The starting design is a 73-residue minibinder that lays a β-strand and a helix against its target, a LacI family transcriptional regulator from Spirochaetia, or possibly one domain of it.

Target sequence: MTATGGYQATKTLISRGKIPTAIFCSNDTVAMGVLKALDEAGIHVPNDLSLIGFDNIEATAFTKPALTTIDIPKRDLGRLAVKTLLDRIESKRTFPISVRLPFTLIRRESCKEVADE

Starting design: SLDVQATITPTDDGYEVTLRIETVVDFNGDGDDDDVEVEERTVTFNVKIDDRLSEEEYIDQMEARIRAFLRSR

The binder's first strand pairs with the target strand running from I97 to L101. Its helix lies along the target helix that begins at K74, with acidic side chains gathered around target R75. All structures here are computed, and every verdict on binding is a prediction from the modeled interface, not a measurement. Swaps always name binder residues, and each design is made from and compared with the incumbent, the best so far.

## Design 1: the N-terminus

Binder S1 rests on target R100, while L2 sits among target I72, P73, L101 and F103. Could S1G/L2A cost the binder some of its predicted grip?

Yes, a great deal, and no reliable pose emerges. Alanine probably leaves the hydrophobic pocket underfilled, though the glycine may share the blame.

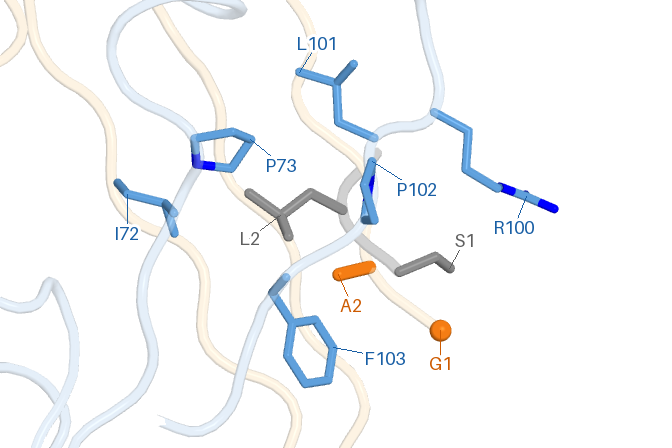
S1G/L2A is laid onto the incumbent's pose near target I72, R100, L101 and F103, with old side chains gray, new ones orange and target residues blue. Here and below, any dashes link polar atoms that lie close in one sampled model; the description keeps to bonds found in a majority of the models.

## Design 2: along the first strand

Binder I8 contacts target T84, L85 and R88. Might the I8L variant be expected to bind more poorly?

Yes, much poorer binding is expected, and the model cannot place the binder with confidence. The contacts offer no explanation for so large an effect from so modest a swap.

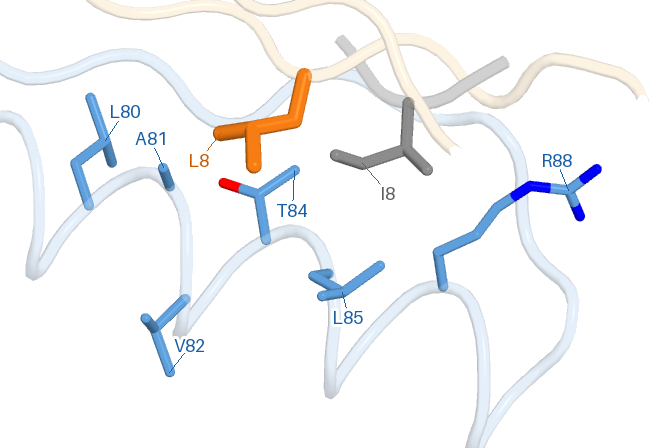
I8L is laid onto the incumbent's pose beside target T84, L85 and R88.

## Design 3: helix against helix

Binder M62 lies against target G78, A81 and V82. Before M62A goes on an order sheet, is it predicted to hurt binding?

No, it actually helps, and becomes the incumbent. A62 touches only target G78, but binder V17 and L19 now reach target A81, and binder V47 reaches target L85. A smaller side chain opposite the glycine probably lets the surfaces settle closer together.

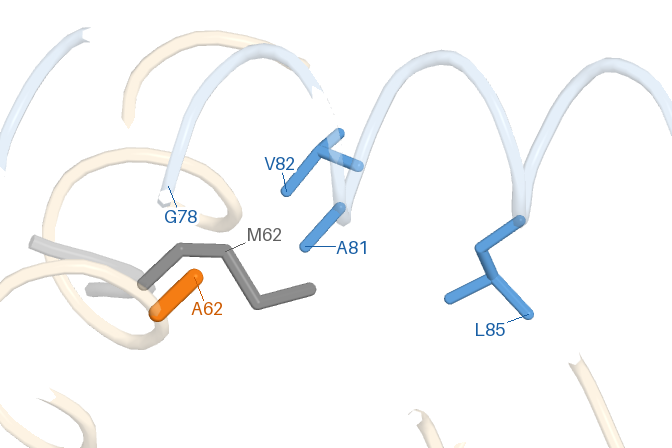
M62A is shown with target G78, A81, V82 and L85.

## Design 4: a tyrosine and a loop

Binder Y15, on the second strand, covers target L85 and I89, while E37 has no lasting contact. Could Y15I/E37V loosen the modeled grip?

Yes, severely, leaving no trustworthy pose. Losing the broad ring over that hydrophobic patch is a plausible cause, but neither swap is tested alone.

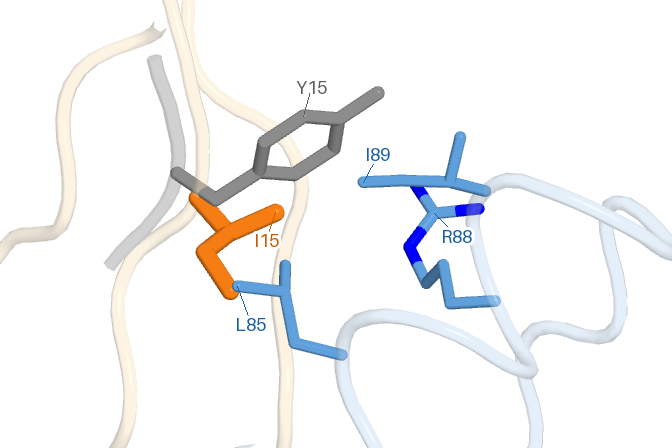
Y15I is laid onto the incumbent's pose near target L85, R88 and I89.

## Design 5: a loop and the helix end

Binder F27 touches target F24, and L70 lies against target D55, I72 and K74. Might F27M/L70N be expected to bind more poorly?

Yes, far more poorly. M27 finds no stable partner, and N70 hydrogen-bonds to target D55 but loses I72 and K74. One polar bond probably cannot repay the packing lost at both sites.

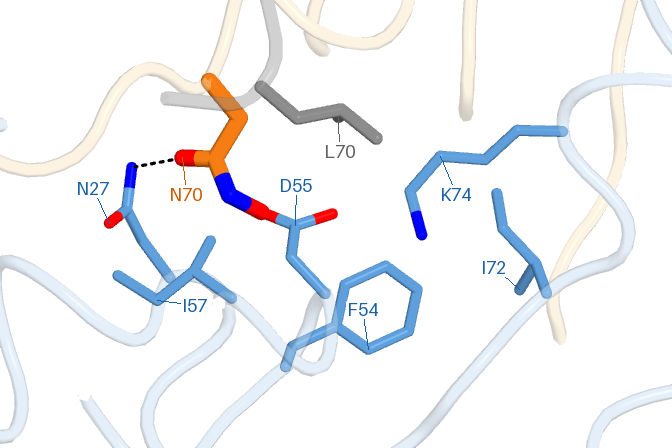
L70N is shown with target D55, I72 and K74.

## Design 6: a charge in the helix

Binder E63 lies against target K74 and R75, forming a salt bridge with the arginine. Before ordering E63K, should we expect it to hurt binding?

Yes, predicted binding suffers. K63 touches the same residues, but the salt bridge is gone, as is the one between binder R41 and target D55. A positive charge likely sits badly beside two basic residues.

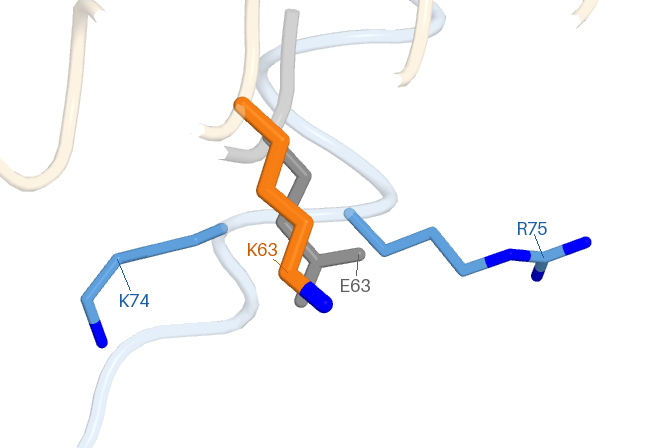
E63K is shown with target K74 and R75.

## Design 7: position 8 with A62 present

In the incumbent, I8 contacts target T84, L85 and R88, and its backbone hydrogen-bonds to R88. Could I8L cost predicted grip here?

No, the grip stays about as before, and the incumbent is kept. L8 gives up target L85 and the hydrogen bond, while binder I49 picks up L85 and Y15 shifts from target I89 to R88. The contrast with design 2 suggests that the M62A interface is more forgiving.

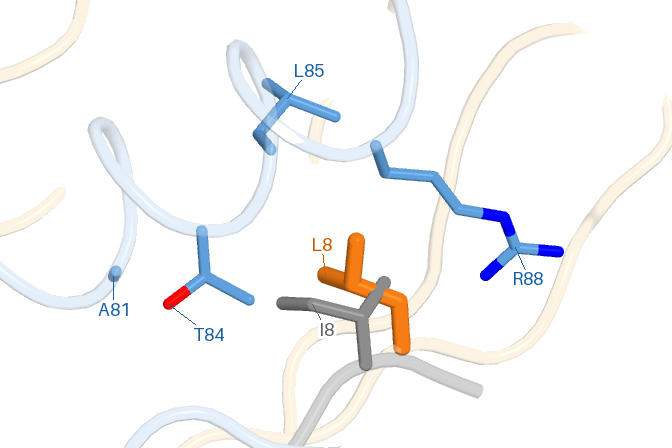
I8L is shown with target A81, T84, L85 and R88.

## Design 8: the first and third strands

Binder I8 still meets target T84, L85 and R88, while V43 makes no regular contact. Might I8L/V43I be expected to bind more poorly?

No, it should bind better, and both swaps are carried forward. L8 behaves as in design 7, and I43 just grazes target L77. Since I8L alone is neutral, the gain points to V43I, whose extra methyl group may firm up the packing behind the interface.

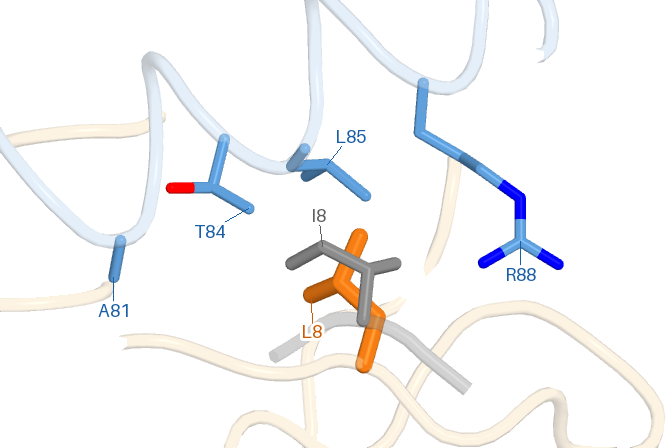
I8L, from the paired swap, is shown with target T84, L85 and R88.

## Design 9: positions 2 and 67

Binder L2 nestles among target I72, L101 and F103. R67 lies against target K74 and forms a salt bridge with target E58. Before L2I/R67S is ordered, does the model say it hurts binding?

Yes, badly. I2 trades target I72 for P73 and P102, while S67 loses the salt bridge and hardly reaches K74. Either change could contribute.

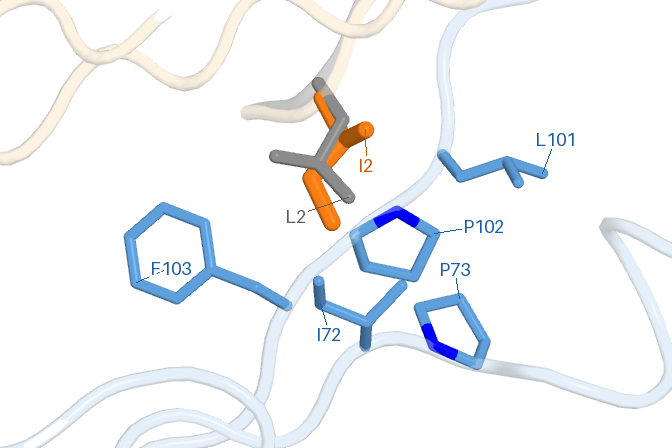
L2I is shown with target I72, P73, L101, P102 and F103.

## Design 10: positions 4 and 73

Binder V4 meets target L77 and L80. The terminal R73 touches target N27 and pairs with the charge of target D55. Could V4M/R73N weaken the predicted grip?

Yes, the grip loosens. M4 keeps valine's contacts, but binder A6 slips off target L80, and N73 has no salt bridge. Crowding on the strand and the lost charge are both plausible causes.

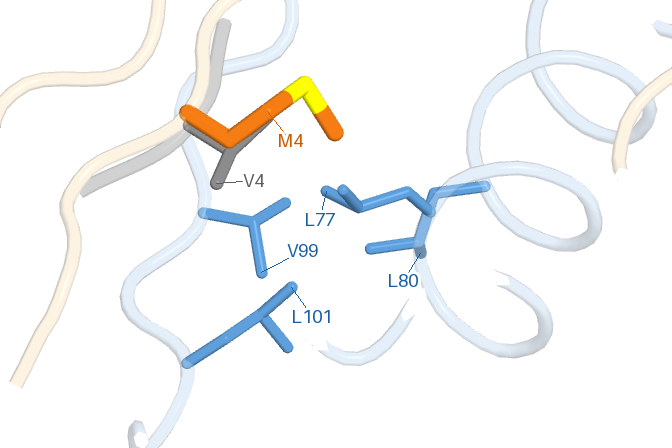
V4M is shown with target L77, L80, V99 and L101.

## Design 11: the second strand and helix start

Binder L19 touches target L77, and binder E55 touches target L86. Might L19V/E55W be expected to bind more poorly?

Yes, much more poorly, with no dependable pose. Valine may fall short of L77, or tryptophan may be too bulky, but the pair cannot tell us which.

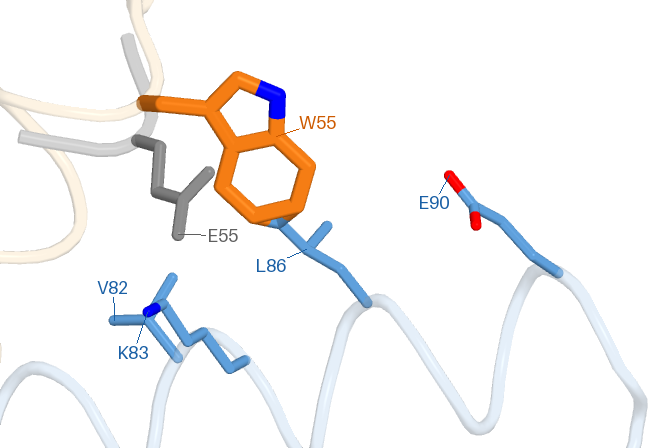
E55W is shown near target V82, K83, L86 and E90.

## Design 12: an arginine on the third strand

Binder R41 lies on target F54 and forms a salt bridge with target D55. Before R41L goes on order, is it predicted to hurt binding?

No, it is essentially neutral, and the incumbent stays. L41 only brushes target F54, D55 and I72. The salt bridge seems dispensable, perhaps because binder R73 also pairs with D55.

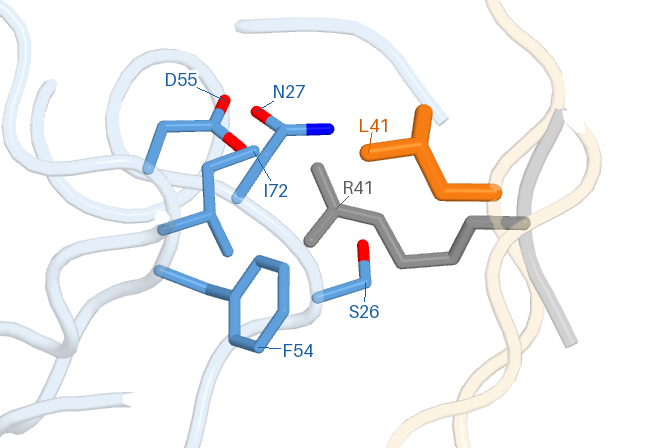
R41L is shown with target F54, D55 and I72.

## Design 13: aromatics at the N-terminus

Binder S1 touches target R100, and L2 contacts target I72, L101 and F103. Could S1W/L2Y cost some of the modeled grip?

Yes, much of it. W1 stays on R100, and Y2 adds target F54, P73 and P102, plus a hydrogen bond to the backbone of target D71. However, binder L19 loses target L77 and binder L70 loses target I72, so the added bulk may push neighboring surfaces apart.

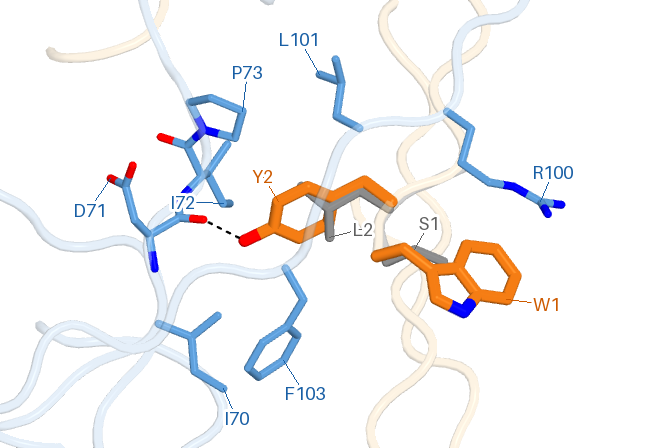
S1W/L2Y is shown with target D71, I72, P73, R100, L101 and F103.

## Design 14: positions 8 and 63

Binder L8 touches target T84 and R88, while E63 meets target K74 and forms its salt bridge with R75. Might L8I/E63N be expected to bind more poorly?

Yes, far poorer binding is expected. I8 recovers target L85 and the hydrogen bond to R88, but N63 scarcely reaches K74 or R75. Designs 6 and 7 make the lost glutamate the likelier cause.

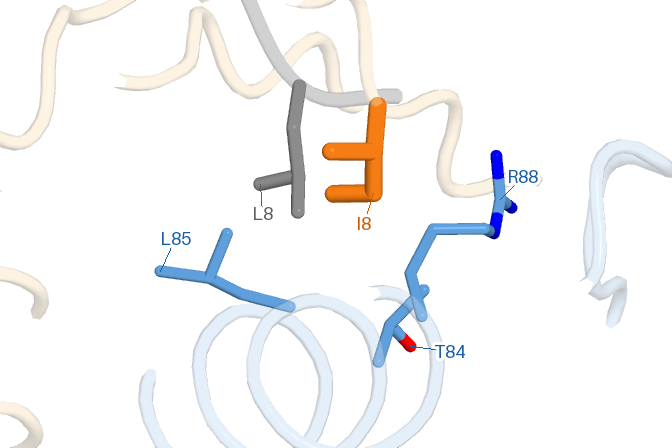
L8I is shown with target T84, L85 and R88.

## Design 15: positions 21 and 73

Binder I21 rests on target L77, and R73 contacts target N27 and D55. Before ordering I21W/R73L, should we expect binding to suffer?

Yes, greatly, and the model settles on no convincing pose. Tryptophan may overcrowd L77, and leucine cannot form the salt bridge with D55, but their effects are not separated.

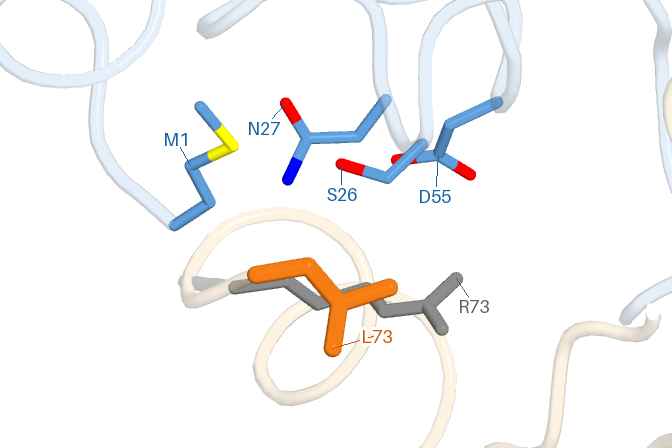
R73L is shown near target S26, N27 and D55.

## Design 16: a loop acid and a helix arginine

Binder E39 skims target S26, and R65 has no persistent contact. Could E39D/R65A cost the binder predicted grip?

No, the grip tightens, and this design becomes the incumbent. Neither new residue holds a contact with the target, so the contacts do not explain the gain, and neither swap can claim it alone.

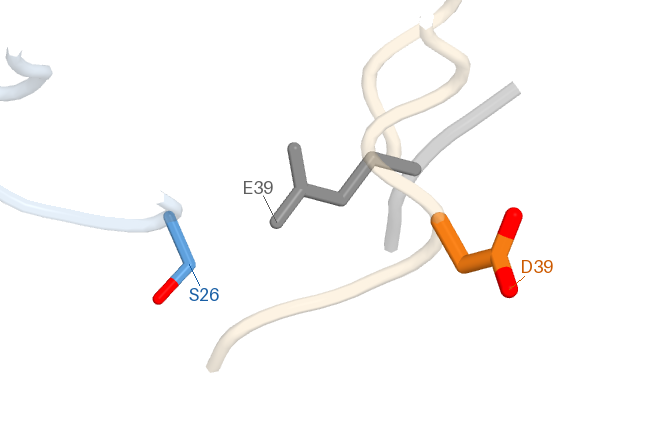
E39D is shown near target S26.

## Design 17: position 2 alone

Binder L2 contacts target I72, L101 and F103 and shares a backbone hydrogen bond with L101. Might L2I by itself be expected to bind more poorly?

Yes, poorer binding is expected, although I2 keeps all those contacts. Isoleucine branches closer to the backbone and may fit the pocket less snugly.

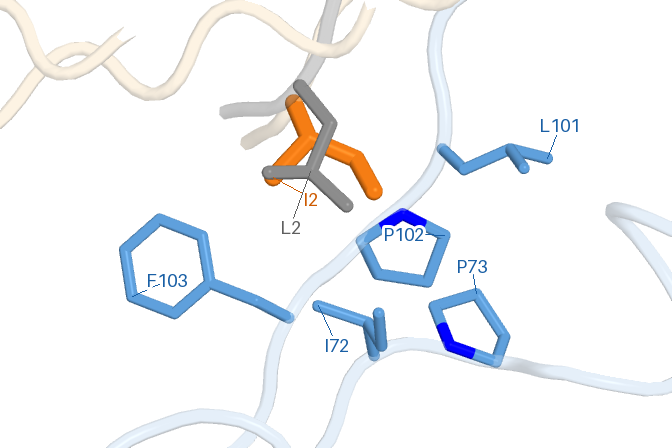
L2I is shown among target I72, P73, L101, P102 and F103.

## Design 18: positions 2 and 5

Binder L2 occupies the same pocket, while Q5 lightly touches target P96, I97 and S98. Before L2I/Q5R goes on the order sheet, is it predicted to hurt binding?

Yes, binding suffers in the model. I2 adds target P73 and R5 settles on target P96, but binder I21 loses target L77. The arginine apparently does not offset the cost of L2I.

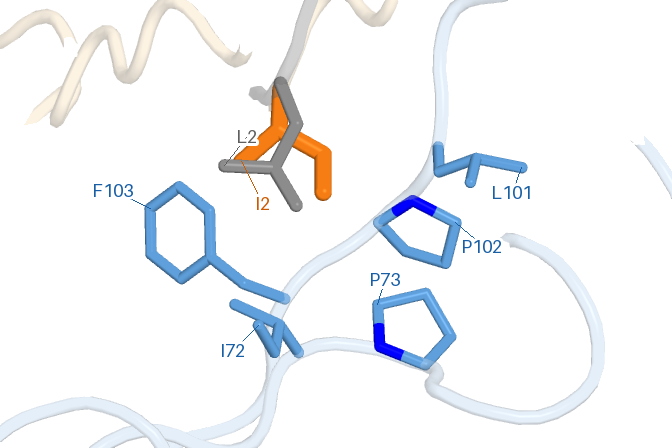
L2I, from the paired swap, is shown with target I72, P73, L101 and F103.

## Design 19: proline in the helix

Binder E63 still lies against target K74 and pairs with R75. Could E63P loosen the predicted grip?

Yes, drastically, and no credible pose is found. Proline removes the charge and probably distorts the helix too.

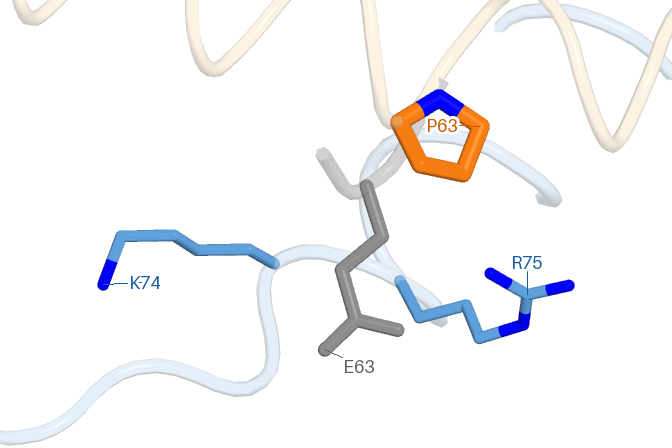
E63P is laid onto the incumbent's pose beside target K74 and R75.

The best design overall is design 16. It carries I8L/E39D/V43I/M62A/R65A, has a confidently modeled interface and is predicted to bind far better than the start.

Final design: SLDVQATLTPTDDGYEVTLRIETVVDFNGDGDDDDVEVDERTITFNVKIDDRLSEEEYIDQAEAAIRAFLRSR

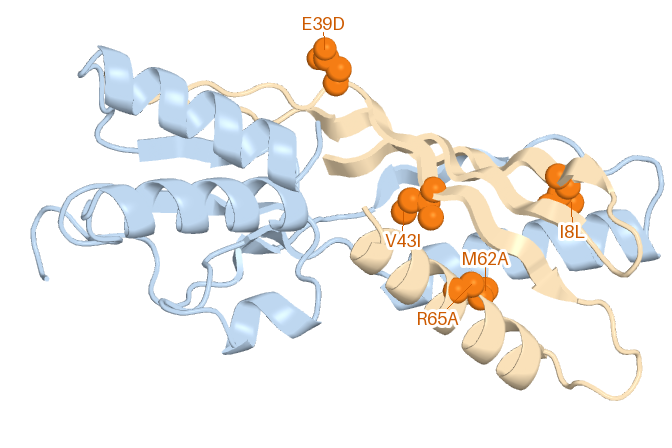
The final complex shows the target in pale blue and the binder in pale orange, with side chains that differ from the start as orange spheres.

The predictions favor a binder whose first strand pairs with target V99 and L101 and places leucine at position 2, against target I72, L101 and F103. Isoleucine there is worse, and smaller or aromatic replacements fare badly, though only in paired swaps. The target's hydrophobic stretch from L77 to I89 is covered by binder V4, A6, L8, Y15, V17, L19, I21, F45, V47 and I49, with isoleucine favored at 43. On the binder helix, alanine at 62 suits target G78 better than methionine, and glutamate at 63 joins E56 and D60 around target R75.

The models argue against lysine or proline at 63 and, less directly, asparagine. Paired swaps also counsel keeping binder Y15, L70, R67 and R73 and avoiding tryptophan at 21 or 55, whereas the salt bridge from R41 appears optional. Above all, the predictions favor a close fit with matching charges over bulk that merely adds contacts.